Biochemist: The target is an inorganic pyrophosphatase from Chitinophagaceae, and the binder is a 72-residue miniprotein.

Target: MYVLHPWHGGHYGTNAPAQVNALIEISQGSRAKYEIDKVTGLLKLDRVIYSSFHYPVNYGFIPKTLGEDNDPLDILVICSESIQPLCLVEAKVIGNMQMIDNGEKDDKIIAVASKDPSVNHTSEIGDLPPHFFAVLRNYFEQYKVLENKKVLIDEFQDKATAFRIINDSIERYAQRFPEHTQNK

Starting binder: DEERNRLLRRAERLYERFERFLEDADPDDPEFLEKMDRVFQKMFEAFFLIHFQGGNYSKAREILEEIEELLQ

A model of the two together, with the target as the first chain:
């Protein structure tokens, strides 16, 4: 097939879970919330954020993964540049941000762009200033208050936890879509 | 690096002021929301510059001054 569905046709990377491929949906600095349409694989505008809030980091998903919510596993990619939607980025995993959104767990993997020398020496959450993550947490909490409420940002979890989440999501995907997981 | 540490402490103090600013938030005020977005973006940029691009401290100071003006 010439045209690949980014979720089913992409790959999470040969060095997962420590390094993964991230498929960017939302560029750093965007006010528009995009996501891959599950049926067509096209990038779809979900909504324009009412408050004009700009995404602080590049946002996407890891191909061939499945979360407990039946969506691909989300990933935030720290980079000195805004990355175009549908760009495939090699990302080094440093941790996880766990959200509780309306009573449901919502994991967001935290990673740095492997090919960006300004960030690629970072290996874990503790390598960054604590207030960097405080700003990130507060951004998502304020964004959710404007839409709804009942968001609880627990804390940023270490990379060992992130690796477990990634491995579980790869296994869950393989069980649900065996036709897409031939020949690792 | 002493200059990086001084800039980080200044950024941290400004972030603490921003948190207090957010406590009085009116989610229906568009002027407040626009200011909040601008400060979030500038705080991310400042921490990024100070931590990752330590040779560009003059740009980081400029951004911190802009944040101070927005929070007045």
């Amino acid at each position: 097939m010439y045209v690949l569905h980014p979720w089913h046709g992409g790959h999470y990377g040969t060095n997962a879970p420590a390094q993964v491929n991230a498929l960017i949906e939302i560029s750093q600095g965007s006010r528009a919330k995009y996501e891959i349409d599950k049926v067509t694989g096209l990038l779809k505008l979900d909504r324009v954020i009412y408050s004009s809030f700009h995404y602080p980091v590049n946002y996407g998903f890891i191909p061939k993964t499945l979360g407990e919510d039946n969506d691909p596993l989300d990933i935030l990619v720290i980079c000195s540049e805004s990355i175009q939607p549908l760009c495939l980025v090699e990302a080094k995993v440093i941790g996880n941000m766990q959200m509780i959104d309306n009573g449901e767990k919502d994991d967001k993997i935290i990673a740095v762009a492997s090919k960006d020398p300004s960030v690629n020496h970072t290996s874990e959450i503790g390598d960054l200033p604590p207030h960097f993550f405080a700003v990130l947490r507060n951004y998502f909490e304020q964004y959710k208050v404007l839409e709804n409420k009942k968001v609880l940002i627990d804390e940023f979890q270490d990379k060992a936890t992130a690796f477990r989440i990634i491995n579980d999501s790869i296994e869950r995907y393989a069980q649900r879509f065996p036709e897409h997981t031939q020949n690792k | 690096d002493e200059e990086r540490n001084r800039l980080l402490r200044r950024a941290e103090r400004l972030y603490e002021r921003f948190e207090r600013f957010l406590e009085d938030a009116d989610p229906d005020d568009p002027e407040f929301l626009e200011k909040m977005d601008r400060v979030f973006q500038k705080m991310f940029e400042a921490f990024f510059l100070i931590h990752f691009q330590g040779g560009n401290y003059s740009k980081a100071r400029e951004i911190l001054e802009e944040i101070e003006e927005l929070l007045q």

What is the site like?

Structural biologist: Two binder helices lie against a largely hydrophobic helical stretch of the target, from His131 to Leu146, bordered by loops bearing Phe53, Ser80, Ser118 and Pro129. Every structure and binding outcome here comes from computation, not experiment.

Biochemist: What happens with L8I, F47L and F48Y together?

Structural biologist: Binder Leu8 starts against target Pro129, Phe47 against target His131, Phe132 and Val135, and Phe48 against target Cys79, Ser80 and Val119. This mutant is less likely to bind, by the model, so the starting design stays. Ile8 leaves Pro129, Leu47 loses Val135, and Tyr48 shifts to target Ile78 and Phe132. Poorer hydrophobic coverage may be responsible.

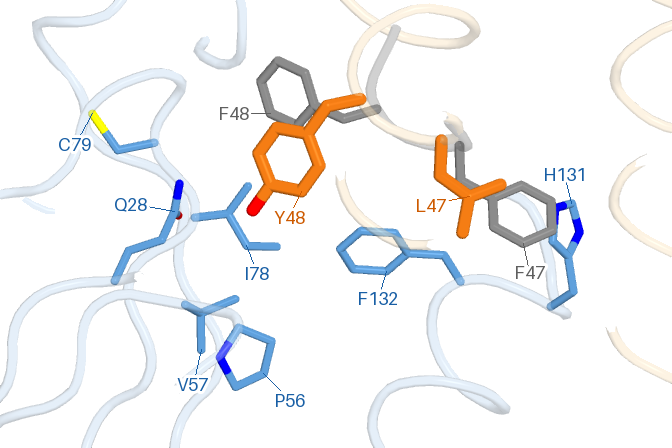
F48Y and F47L near target Ile78, Cys79, His131 and Phe132, with old side chains gray, new ones orange and target residues blue. Each close-up shows one of several predicted models, with close polar atoms joined by dashes; a bond that most other predictions lack is treated as absent in the text.

Biochemist: What about P27Y?

Structural biologist: Pro27, in the loop between the binder's helices, only grazes target Leu146. The mutant is expected to be a far stronger binder and becomes the best design so far. Tyr27 hydrogen-bonds to target Gln142 and rests against Val145 and Leu146. Tyrosine probably suits this mixed patch by offering both a broad ring and a polar group.

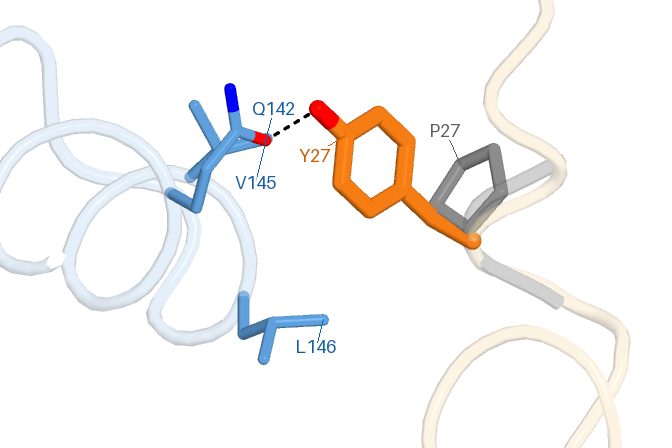
P27Y beside target Gln142, Val145 and Leu146.

Biochemist: And L33S on top of that?

Structural biologist: Leu33, in the binder's second helix, touches target Ser51 and Leu146. The model makes binding far less likely, so leucine stays. Ser33 merely brushes target Phe53 and Leu146, and is probably too short and polar to fill that space.

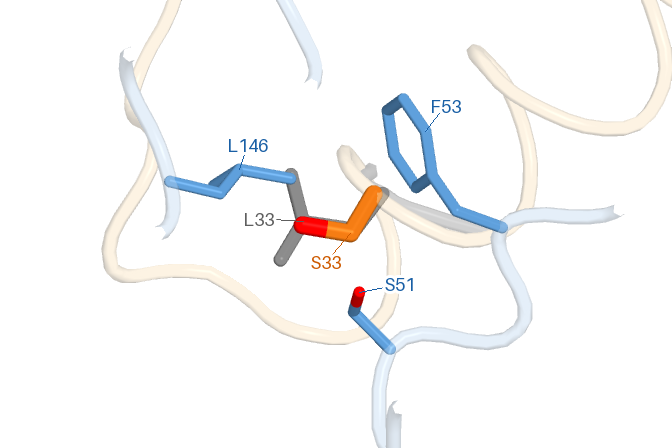
L33S near target Ser51, Phe53 and Leu146.

Biochemist: How do Y15V, H51I and Q53R fare?

Structural biologist: Tyr15, in the binder's first helix, covers target His131, Ala134 and Val135, hydrogen-bonding to Asn138 and the Ala134 backbone. Binder His51 meets target Leu128 and Pro129 and bonds to the Asp127 backbone, while binder Gln53 skims target Ser80.

A stronger binder is expected, and all three swaps carry forward. Val15 retains His131 and Val135, and binder Glu19 now bonds to Asn138. Ile51 contacts target Pro129 and Phe132, and Arg53 bonds to the Ser80 backbone. Isoleucine may suit those nonpolar rings, though no swap can take sole credit.

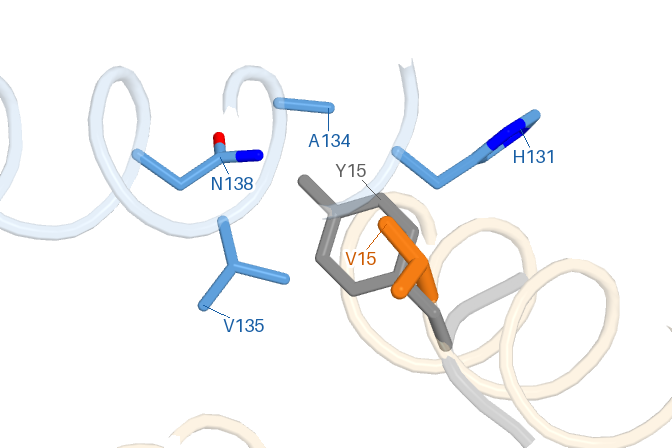
Y15V beside target His131, Ala134, Val135 and Asn138.

Biochemist: What do F44A, I51Q and R53A do?

Structural biologist: Binder Phe44 nestles among target Pro56, Phe132, Val135, Leu136 and Tyr139, with Ile51 and Arg53 placed as just described. By the model, this mutant is far less likely to bind, and it is dropped. Ala44 hardly reaches Pro56, Gln51 trades Phe132 for target Leu128 and the Asp127 backbone, and Ala53 has no lasting contact. Emptying the hydrophobic pocket plausibly explains much of the loss.

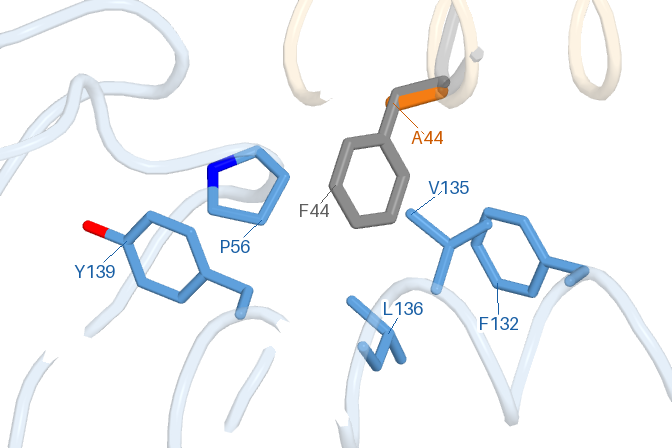
F44A among target Pro56, Phe132, Val135, Leu136 and Tyr139.

Biochemist: And L8W, E19L and I51F?

Structural biologist: Binder Leu8 and Ile51 share target Pro129, Ile51 also meets target Phe132, and Glu19 bonds to target Asn138. The expectation is a much weaker binder, so none is kept. Trp8 stays on Pro129, Leu19 touches Asn138 without the hydrogen bond, and Phe51 moves off Phe132 toward target Asp127 and Leu128. Those losses may outweigh binder Arg53's new bonds to target Ser118 and His121.

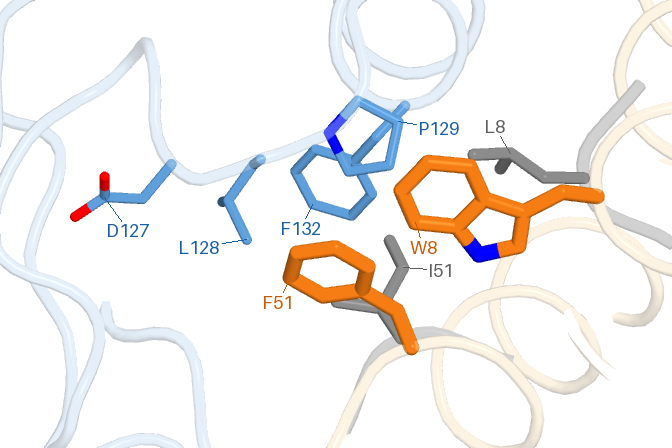
I51F and L8W near target Asp127, Leu128, Pro129 and Phe132.

Biochemist: What about P30D alone?

Structural biologist: Pro30, early in the binder's second helix, has no consistent partner on the target. Binding is about as likely as before, by the model, and proline stays. Asp30 finds no partner either, which probably explains the tie.

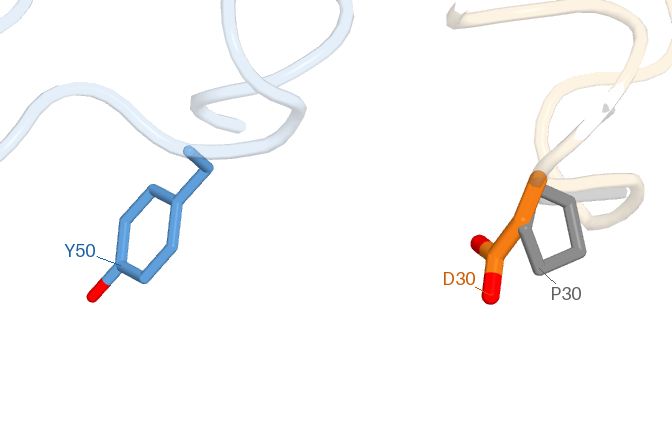
P30D with target Tyr50.

Biochemist: And M43L?

Structural biologist: Binder Met43 lies against target Val135. This mutant is expected to bind about equally well and is not adopted. Leu43 keeps that contact, suggesting that either medium-sized hydrophobic side chain serves.

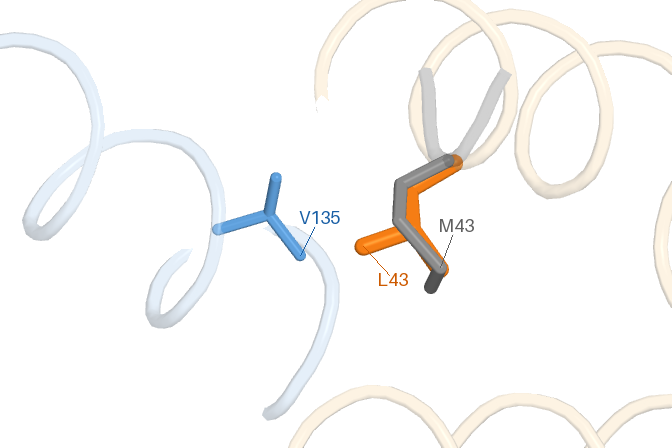
M43L beside target Val135.

Biochemist: What comes of L22W, F47W and F52H?

Structural biologist: Binder Leu22 touches target Asn138 and Gln142; Phe47 covers target His131, Phe132 and Val135; and Phe52, in a loop, meets target Ile78, Val119 and Leu128. The model finds this mutant much less likely to bind, so it is set aside. Trp47 keeps its partners, but His52 contacts only target Ser118. Trp22 trades Asn138 for target Phe53, and binder Glu19 loses its Asn138 bond. Extra bulk at 22 and lost hydrophobic contact at 52 could both contribute.

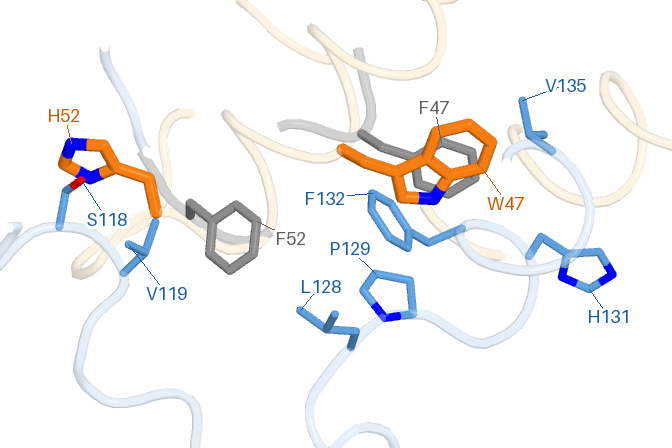
F47W and F52H near target Ser118, Val119, His131, Phe132 and Val135.

Biochemist: How about P30E, F32W and M36R?

Structural biologist: Binder Pro30 and Phe32 have no stable target contacts, while Met36 sits against target Phe53 and Gln142. This mutant is more likely to bind, by the model, and becomes the best design so far. Glu30 remains free and Trp32 brushes Gln142. Arg36 keeps methionine's partners and adds a hydrogen bond to Gln142, while binder Asp37 switches its bonding from target His54 to the Ser52 backbone. Arginine's long stem and polar tip may fit here, but its effect is not isolated.

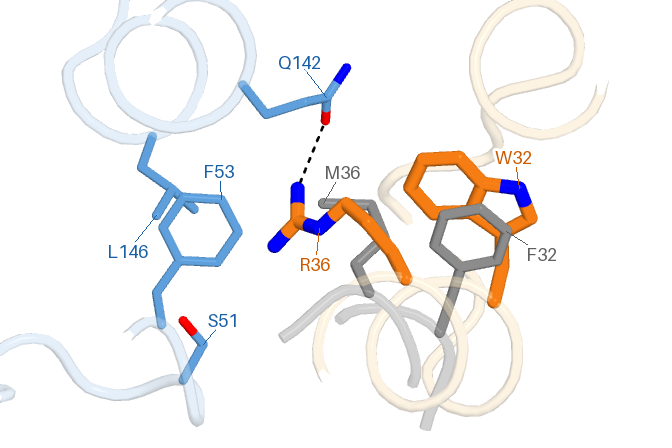
M36R and F32W near target Ser51, Phe53, Gln142 and Leu146.

Biochemist: What about V15I, F52M and R53F?

Structural biologist: Binder Val15 touches target His131 and Val135. Phe52 now spans target Ile78, Cys79, Ser80, Ser118 and Val119, and Arg53 bonds to target His121 and the Ser118 backbone. A far weaker binder is expected, and the swaps are discarded. Ile15 keeps its partners, Met52 retains only Ser80 and Ser118, and Phe53 keeps the backbone bond but loses His121. A looser hold on these target loops may be the cause.

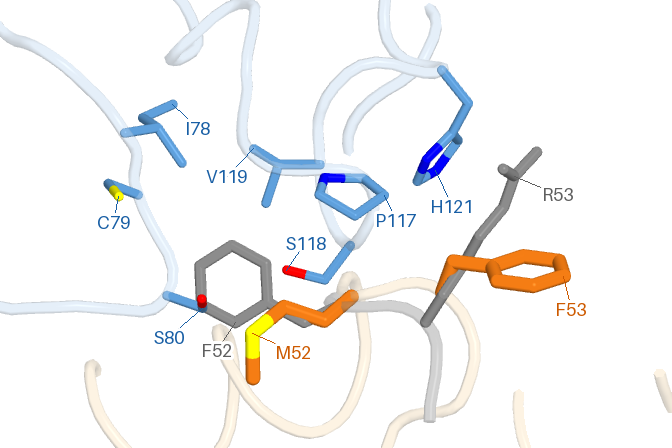
F52M and R53F near target Ile78, Ser80, Ser118, Val119 and His121.

Biochemist: And L22F, R36T and F52R?

Structural biologist: Binder Leu22 meets target Asn138 and Gln142, Arg36 engages target Phe53 and Gln142, and Phe52 spans the patch just described. The model leaves the likelihood of binding about unchanged, so the best design so far stands. Phe22 keeps its partners, Thr36 loses Gln142, and Arg52 touches only target Ser118. New contacts, including binder Tyr27 with target Leu146, may compensate, but they don't clearly explain the tie.

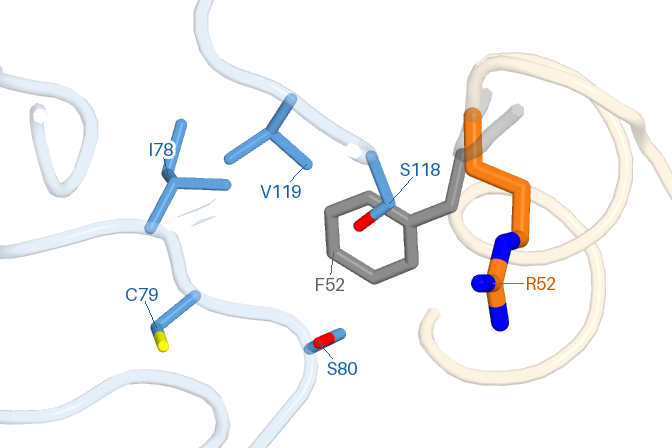
F52R near target Ile78, Cys79, Ser80, Ser118 and Val119.

Biochemist: What happens with F40N, F48T and R53H?

Structural biologist: Binder Phe40 sits among target Phe53, Val135, Asn138, Tyr139 and Gln142. Phe48 now touches target Phe132, and Arg53 holds target Ser118 and His121. Binding becomes far less likely, by the model, so nothing carries forward. Asn40 retains only Tyr139, Thr48 scarcely reaches Phe132, and His53 loses His121. Small polar side chains probably cannot cover the surface that the two rings bury.

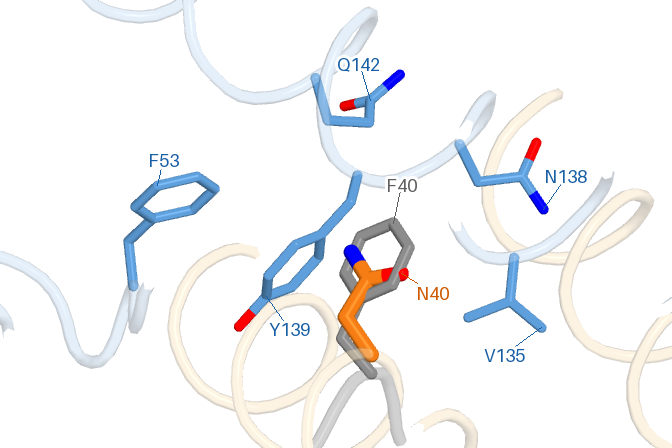
F40N among target Phe53, Val135, Asn138, Tyr139 and Gln142.

Biochemist: How do V15F, M43F and F52R fare?

Structural biologist: Binder Val15 and Met43 share target Val135, Val15 also meets target His131, and Phe52 lies between the target's Ser80 and Ser118 loops. This mutant is expected to be a much weaker binder and is dropped. Phe15 leaves His131 for target Ala134 and Asn138, binder Glu19 loses its Asn138 bond, and Arg52 makes only glancing contact. Both new rings touch Val135. Since F52R also appears in a neutral mutant, crowding around Val135 is a reasonable suspect.

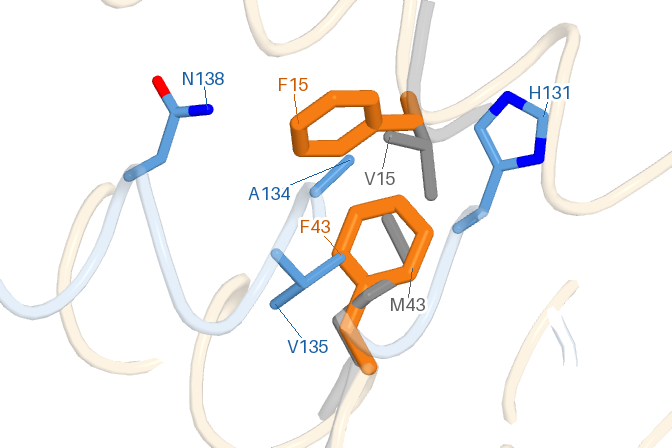
V15F and M43F beside target His131, Ala134, Val135 and Asn138.

Biochemist: What about E12R, L22V and F47I?

Structural biologist: Binder Glu12 touches target His131, Leu22 meets target Asn138 and Gln142, and Phe47 covers target His131 and Phe132. By the model, the mutant is less likely to bind, so it is not kept. Each new residue retains those partners, but binder Glu19 loses its Asn138 bond and binder Ile51 loses Phe132. The smaller branched side chains may support their neighbors less well.

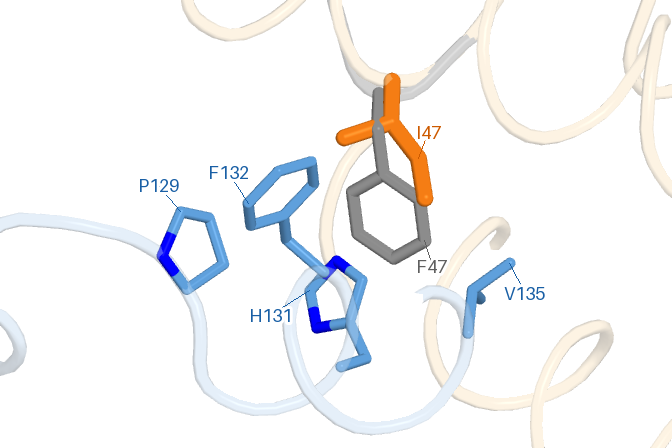
F47I near target Pro129, His131, Phe132 and Val135.

Biochemist: And E12D, F47L and F52W?

Structural biologist: Binder Glu12 and Phe47 again share target His131, with Phe47 also on target Phe132 and Phe52 bridging the target loops. A weaker binder is expected, and the best design so far stays. Asp12 keeps His131, while Leu47 trades it for target Val135. Trp52 reaches target Leu128 and Phe132 and bonds to Thr122, but binder Phe44 and Phe48 lose Phe132, and Arg53 loses its backbone bond to target Ser118. The larger ring may gain contacts at its neighbors' expense.

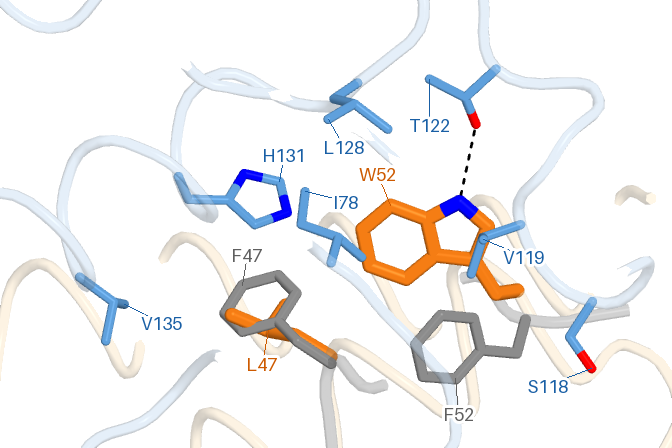
F52W and F47L near target Ile78, Ser118, Thr122, Leu128, His131 and Val135.

Biochemist: Which design is best overall?

Structural biologist: The one carrying Y15V, P27Y, P30E, F32W, M36R, H51I and Q53R. It is expected to be a far stronger binder than the start, and its interface is predicted with confidence.

Final binder: DEERNRLLRRAERLVERFERFLEDADYDDEEWLEKRDRVFQKMFEAFFLIIFRGGNYSKAREILEEIEELLQ

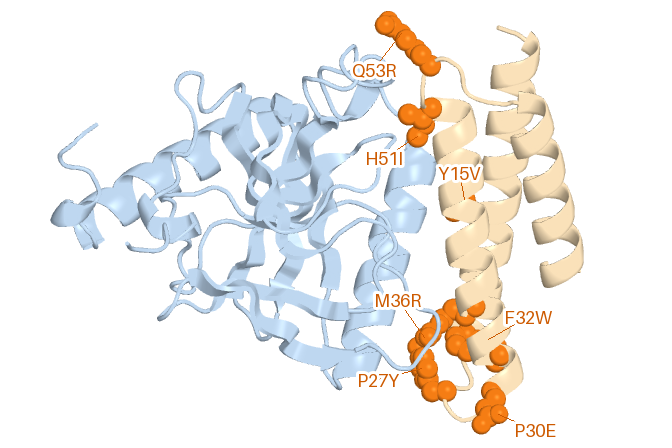
The final complex, with the target pale blue, the binder pale orange and side chains that differ from the start as orange spheres.

Biochemist: So what does this target want from a binder?

Structural biologist: The predictions favor an aromatic center, with binder Phe40, Phe44, Phe47 and Phe48 covering the surface around target Phe132, Val135 and Tyr139. Single swaps give the clearest support to tyrosine at binder position 27, reaching target Gln142 and Val145, and to leucine over serine at 33.

Combined swaps suggest compact hydrophobic residues at binder positions 15 and 51, with hydrogen bonds around the rim: Glu19 to target Asn138, Arg36 to target Gln142, and Arg53 to target His121. Binder position 30 is tolerant, 43 accepts methionine or leucine, and phenylalanine is a sound choice at 52, though not indispensable. The predictions favor avoiding smaller or polar replacements for the central rings, and added bulk that disturbs neighboring contacts.